Target, T33_dn2B: MEEAELAYLLGELAYKLGEYRIAIRAYRIALKRDPNNAEAWYNLGNAYYKQGDYREAIRYYLRALKLDPENAEAWYNLGNALYKQGKYDLAIIAYQAALEEDPNNAEAKQNLGNAKQKQGLEHHHHHH

Starting antibody Fv (each chain numbered sequentially; H: and L: mark heavy and light chain residues, and target residues have no prefix): VH: QVQLVQSGAEVKKPGSSVKVSCKASGGTSKYDFVHWVRQAPGQGLEWMGIIWPRYGTAYYNQRFKGRVTITADESTSTAYMELSSLRSEDTAVYYCARGKSWFGPGSPDAVWGQGTLVTVSS VL: DIVMTQTPLSLSVTPGQPASISCRSSQSLSDDDVFTYLHWYLQKPGQSPQLLIYEVSKRASGVPDRFSGSGSGTDFTLKISRVEAEDVGVYYCMQFDPTLATFGQGTKLEIK

The structures and effects on binding described here all come from computational prediction, not measurement.

What does H:Y59→W / H:W102→Y / L:F35→I do to the starting design?

Prediction: It is expected to reduce affinity sharply. Originally, H:Y59 rests against D89 and L90, H:W102 against L62, W75, L78, L82 and I93, and L:F35 against W41 and R63. The mutant cannot be placed reliably on the target, so its contacts offer no explanation. The starting design remains the running best.

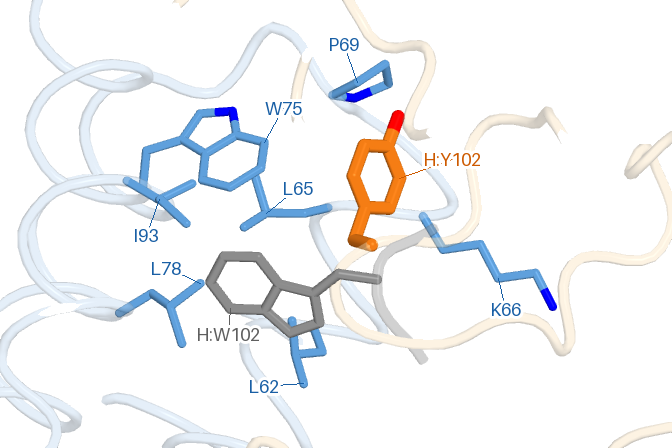
H:W102→Y near L62, W75 and I93, with the old side chain gray, the new one orange and target residues blue. These views use one predicted model apiece and draw its polar contacts as dashes; the description keeps to bonds found in a majority of the models.

What follows from L:Y37→W alone?

Prediction: This mutation is predicted to strengthen binding and is carried forward. In CDR-L1, the tyrosine lies against R59, whereas the tryptophan reaches L62. The larger ring plausibly suits that hydrophobic surface. H:K30 also gains packing against E100.

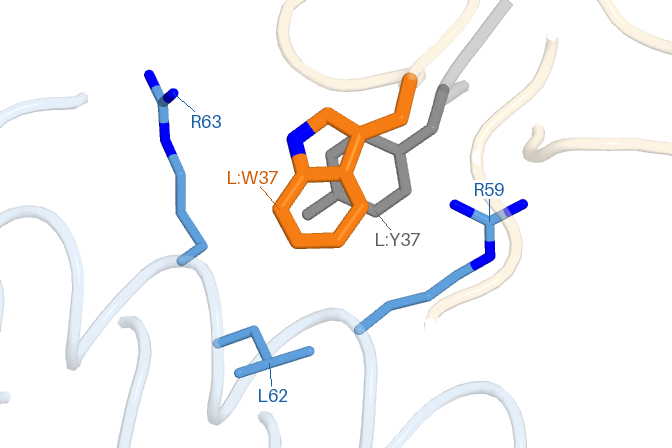
L:Y37→W beside R59, L62 and R63.

Does L:V34→I make a difference?

Prediction: Expected affinity is essentially unchanged, so valine stays. The longer side chain trades K32 for R28 and W41, and L:D33 gains a salt bridge to R28, without evident net benefit.

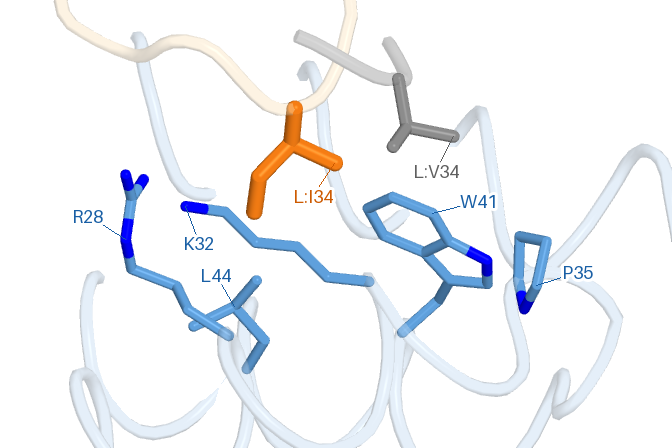
L:V34→I with R28, K32 and W41.

How does H:S29→F / H:F103→Q / H:P108→D fare?

Prediction: The step is expected to enhance affinity and becomes the running best. H:F29 meets P69, where serine had no lasting contact. In CDR-H3, H:D108 forms a salt bridge with K66, which proline only grazed, while H:Q103 gives up most of the packing against L62 and K66. The gains may outweigh that loss, but no single mutation can be credited.

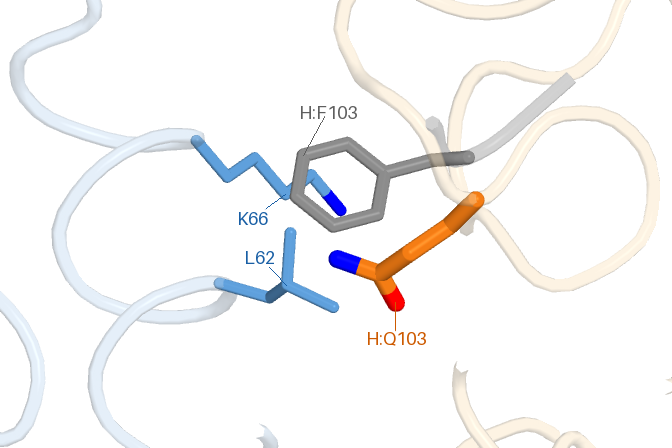
H:F103→Q next to L62 and K66.

What about H:K30→R / L:D32→E / L:V34→Y?

Prediction: Binding is predicted to weaken greatly, and the step is discarded. H:R30 adds a salt bridge to E100, and L:E32 keeps the one to R28. However, L:Y34 loses valine's packing against R28 and W41, despite gaining a backbone hydrogen bond to R63. Tyrosine may be too bulky here, since L:F35 and L:P98 also lose contacts.

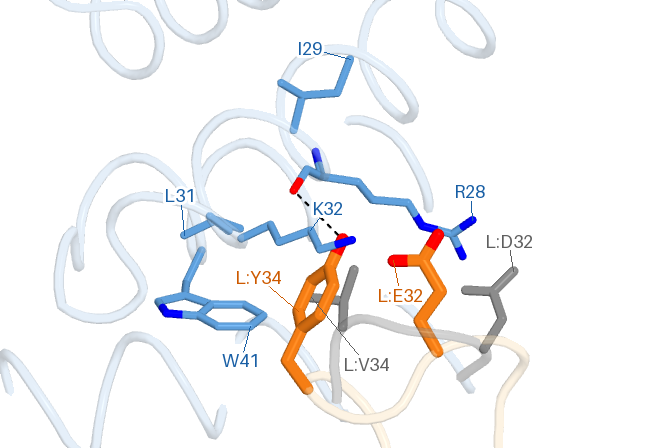
L:V34→Y / L:D32→E near R28, K32 and W41.

What happens with H:F29→S / H:Q103→F / L:V34→I?

Prediction: This combination is expected to reduce affinity and is not kept. L:I34 adds contact with Y60 and H:F103 settles against L62, but H:S29 lets go of P69, H:Y31 of A97 and H:F33 of W75. As isoleucine alone was neutral earlier, the two heavy chain reversions are the likelier cause.

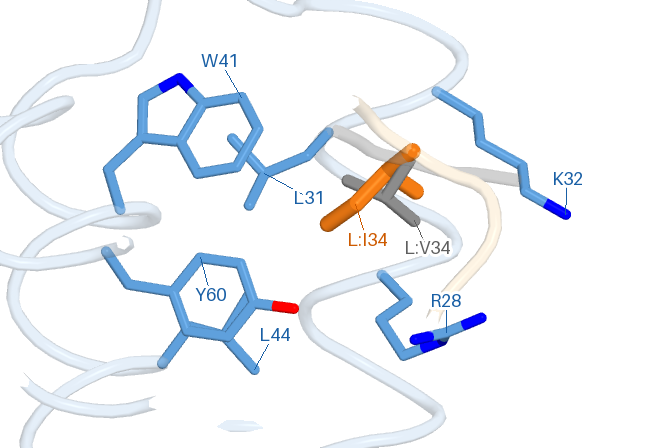
L:V34→I among R28, K32, W41 and Y60.

Where does H:D108→E / L:S30→L / L:W37→F lead?

Prediction: It is predicted to weaken binding substantially, so the running best stands. H:E108 still pairs with K66, but H:S107 loses its hydrogen bond to that lysine. L:L30 hardly reaches the target, and L:F37 keeps R59 while losing L62. Both the acid's length and the ring's size may matter.

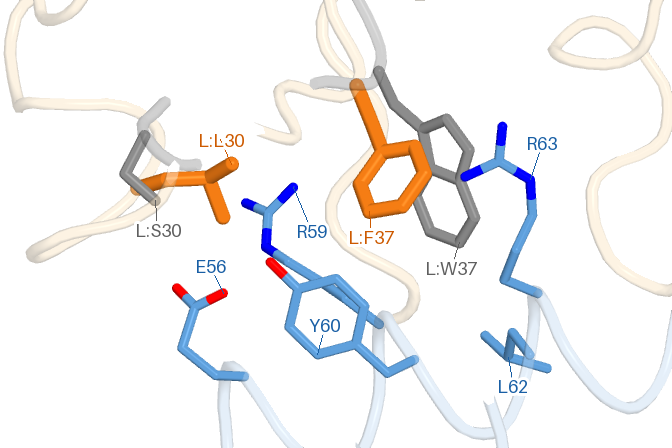
L:W37→F / L:S30→L beside R59, Y60 and L62.

What is the effect of H:A110→V / L:D31→Y / L:V34→I?

Prediction: Together they are expected to enhance affinity, and all three are carried forward. L:D31 sat near the similarly charged E56; L:Y31 instead hydrogen bonds to R55 and lies against R55 and R59. H:V110 makes no stable contact, and L:I34 retains R28 and W41 but leaves K32. Replacing repulsion with packing is a plausible explanation, though the tyrosine is not tested alone.

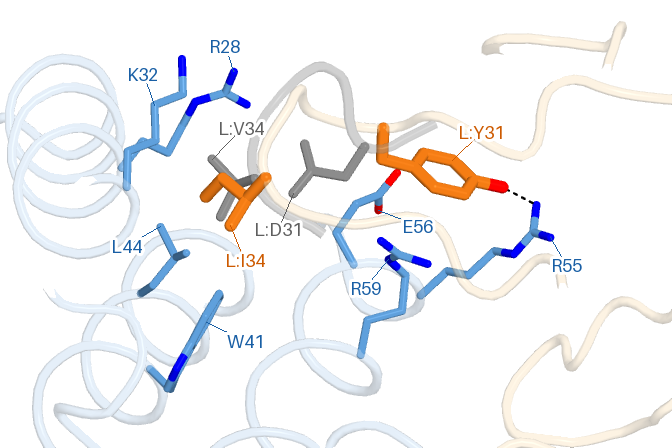
L:V34→I / L:D31→Y with R28, W41, R55, E56 and R59.

Does H:K100→R matter?

Prediction: Binding is predicted to stay about the same, and lysine is retained. Neither side chain at this CDR-H3 position engages the target consistently, and the charge is conserved.

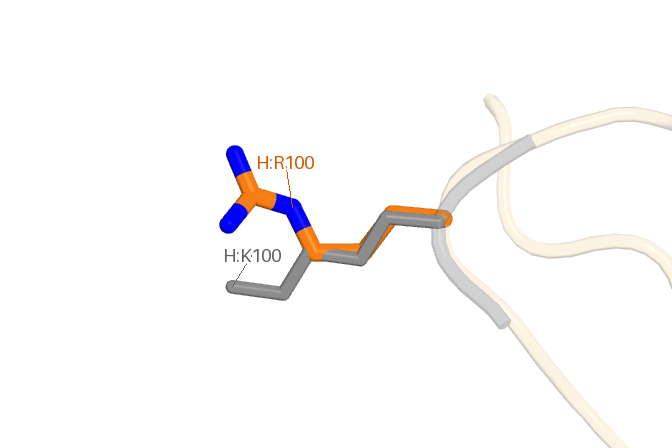
H:K100→R, with no target residue close enough to draw.

How does H:Y31→K / H:F33→V / L:T99→I compare with the running best?

Prediction: The step is predicted to weaken binding and is set aside. H:K31 forms a salt bridge with E101 but lacks tyrosine's contact with P69. H:V33 falls short of W75 and I93, and L:I99 keeps L90 without K87. The new charge pair apparently cannot make up for the lost packing.

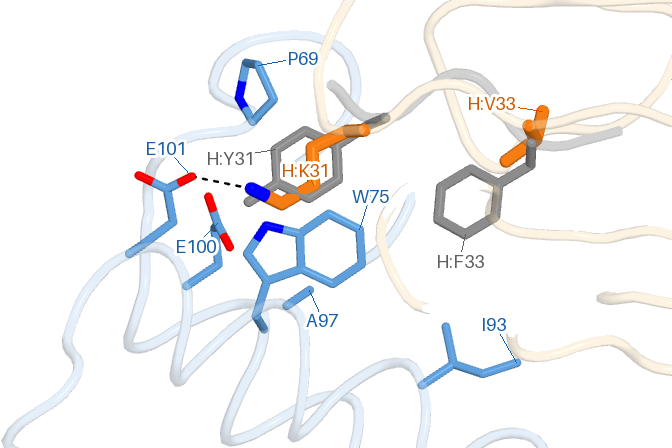
H:Y31→K / H:F33→V near P69, W75, I93 and E101.

What comes of L:Y31→D / L:F35→T / L:E55→R?

Prediction: These mutations are expected to reduce affinity, and none is adopted. L:D31 gives up R55 and R59, while L:T35 holds W41 and Y60 but loses R59 and R63. L:R55 turns a salt bridge with R63 into a meeting of positive charges. Each change could be costly on this arginine-rich surface.

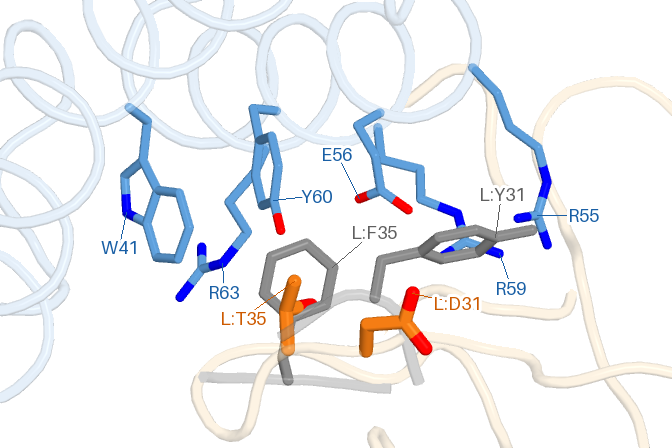
L:F35→T / L:Y31→D beside W41, R55, R59 and R63.

And H:W102→F / H:Q103→F / L:I34→V?

Prediction: Binding is predicted to weaken markedly, leaving the running best in place. H:F102 keeps L62, L90 and I93 but no longer reaches W75 or L82, and H:F33 also loses W75. H:F103 gains packing against L62, and L:V34 has the same partners as isoleucine. This points to the smaller ring at H:102, without isolating it.

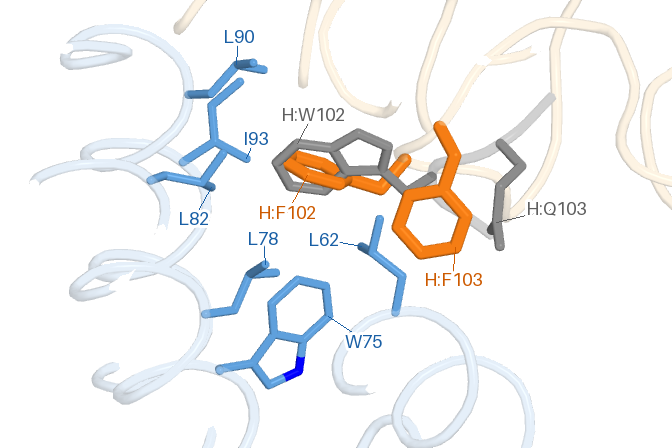
H:W102→F / H:Q103→F among L62, W75, L82 and I93.

What does H:W52→L / H:Y55→N / L:Y31→H bring?

Prediction: It is expected to reduce affinity and is dropped. In CDR-H2, H:L52 retains I93 but loses Q96 and A97, and H:N55 lacks the hydrogen bond to E100. L:H31 merely brushes R55 and E56. All three side chains are smaller, and probably cover too little of the helical surface.

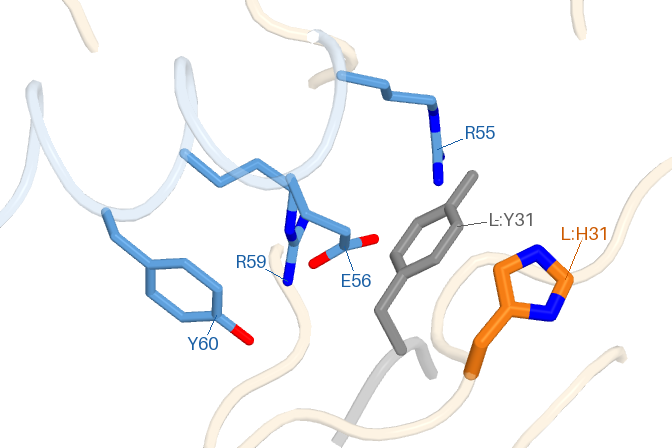
L:Y31→H with R55, E56 and R59.

How about H:Y55→H on its own?

Prediction: No appreciable change in affinity is expected, and tyrosine stays. Histidine preserves both the packing against Q96 and the hydrogen bond to E100, suggesting that either polar ring can serve.

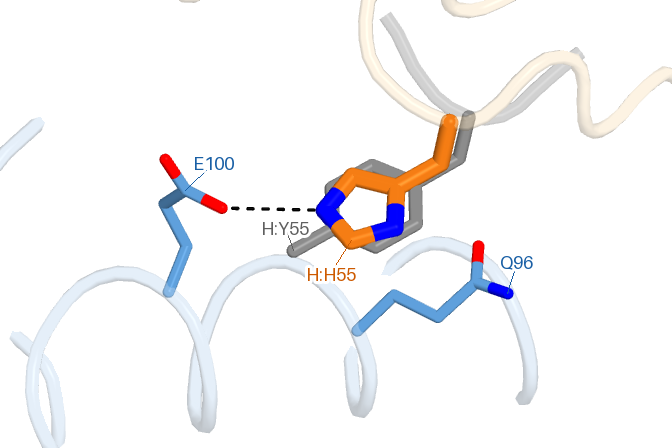
H:Y55→H next to Q96 and E100.

What results from H:Y31→R / L:D33→E / L:T99→N?

Prediction: This step is predicted to weaken binding greatly and is rejected. H:R31 pairs with E101, but tyrosine's packing against P69, W75 and A97 disappears, as does the salt bridge from H:K30 to E101. L:E33 loses the bridges to R28 and K32 despite keeping its charge, and L:N99 loses L90. Matching charge seems insufficient without matching shape.

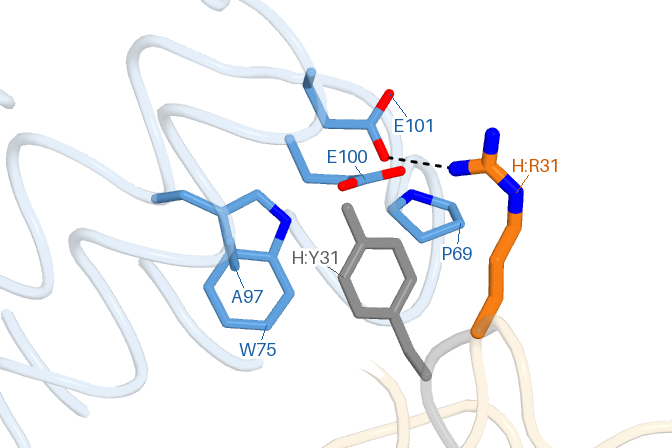
H:Y31→R near P69, W75, A97 and E101.

How does the design respond to H:R54→S / H:D108→E / L:Y31→P?

Prediction: The combination is expected to reduce affinity and is not carried forward. H:S54 forfeits arginine's salt bridge to E100, and L:P31 touches E56 in place of R55 and R59, while its neighbours lose packing against Y60 and K32. H:E108 maintains the bridge to K66, so the other two mutations offer the more visible explanation.

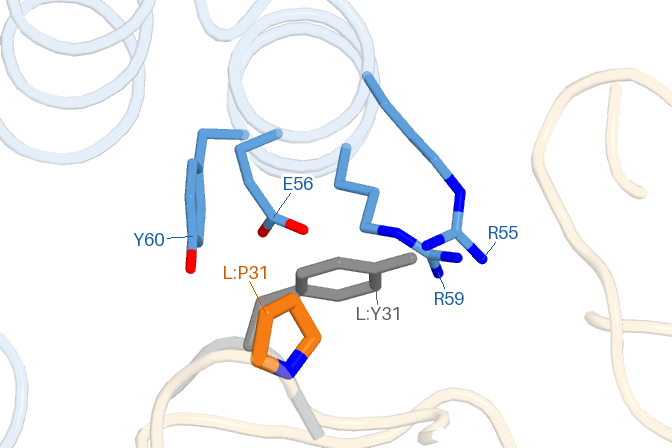
L:Y31→P beside R55, E56 and R59.

Which design is best overall?

Prediction: The design carrying H:S29→F / H:F103→Q / H:P108→D / H:A110→V / L:D31→Y / L:V34→I / L:Y37→W is expected to bind far more strongly than the starting antibody.

Its sequence: VH: QVQLVQSGAEVKKPGSSVKVSCKASGGTFKYDFVHWVRQAPGQGLEWMGIIWPRYGTAYYNQRFKGRVTITADESTSTAYMELSSLRSEDTAVYYCARGKSWQGPGSDDVVWGQGTLVTVSS VL: DIVMTQTPLSLSVTPGQPASISCRSSQSLSYDDIFTWLHWYLQKPGQSPQLLIYEVSKRASGVPDRFSGSGSGTDFTLKISRVEAEDVGVYYCMQFDPTLATFGQGTKLEIK

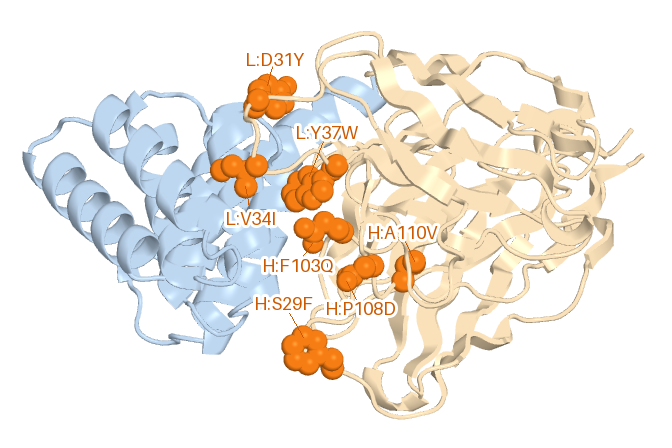
The whole final complex, with the target pale blue, the binder pale orange and side chains that differ from the start as orange spheres.

What does T33_dn2B want from a binder?

The predictions favor large aromatic side chains across its hydrophobic helical surface. H:W102 spans L62, W75, L82, L90 and I93, supported by L:W37 on L62, H:F33 on W75 and I93, and H:W52 on I93, Q96 and A97. H:F29 and H:Y31 cover P69. Among the retained mutations, only L:Y37→W shows a predicted gain on its own; the others are judged in combination.

Around that patch, they favor complementary charges: basic H:K30 and H:R54 toward E101 and E100, and acidic H:D108 toward K66, L:D33 toward R28 and K32, and L:E55 toward R63. The target's arginines also offer surface to the rings of L:Y31 and L:F35. Valine or isoleucine suits L:34, and tyrosine or histidine suits H:55.

The predictions disfavor combinations that shrink the central aromatics, exchange H:Y31 for a basic residue, put tyrosine at L:34, or place a like charge beside E56 or R63. Even lengthening an interface aspartate to glutamate deserves caution, since every step that includes it is predicted to weaken binding.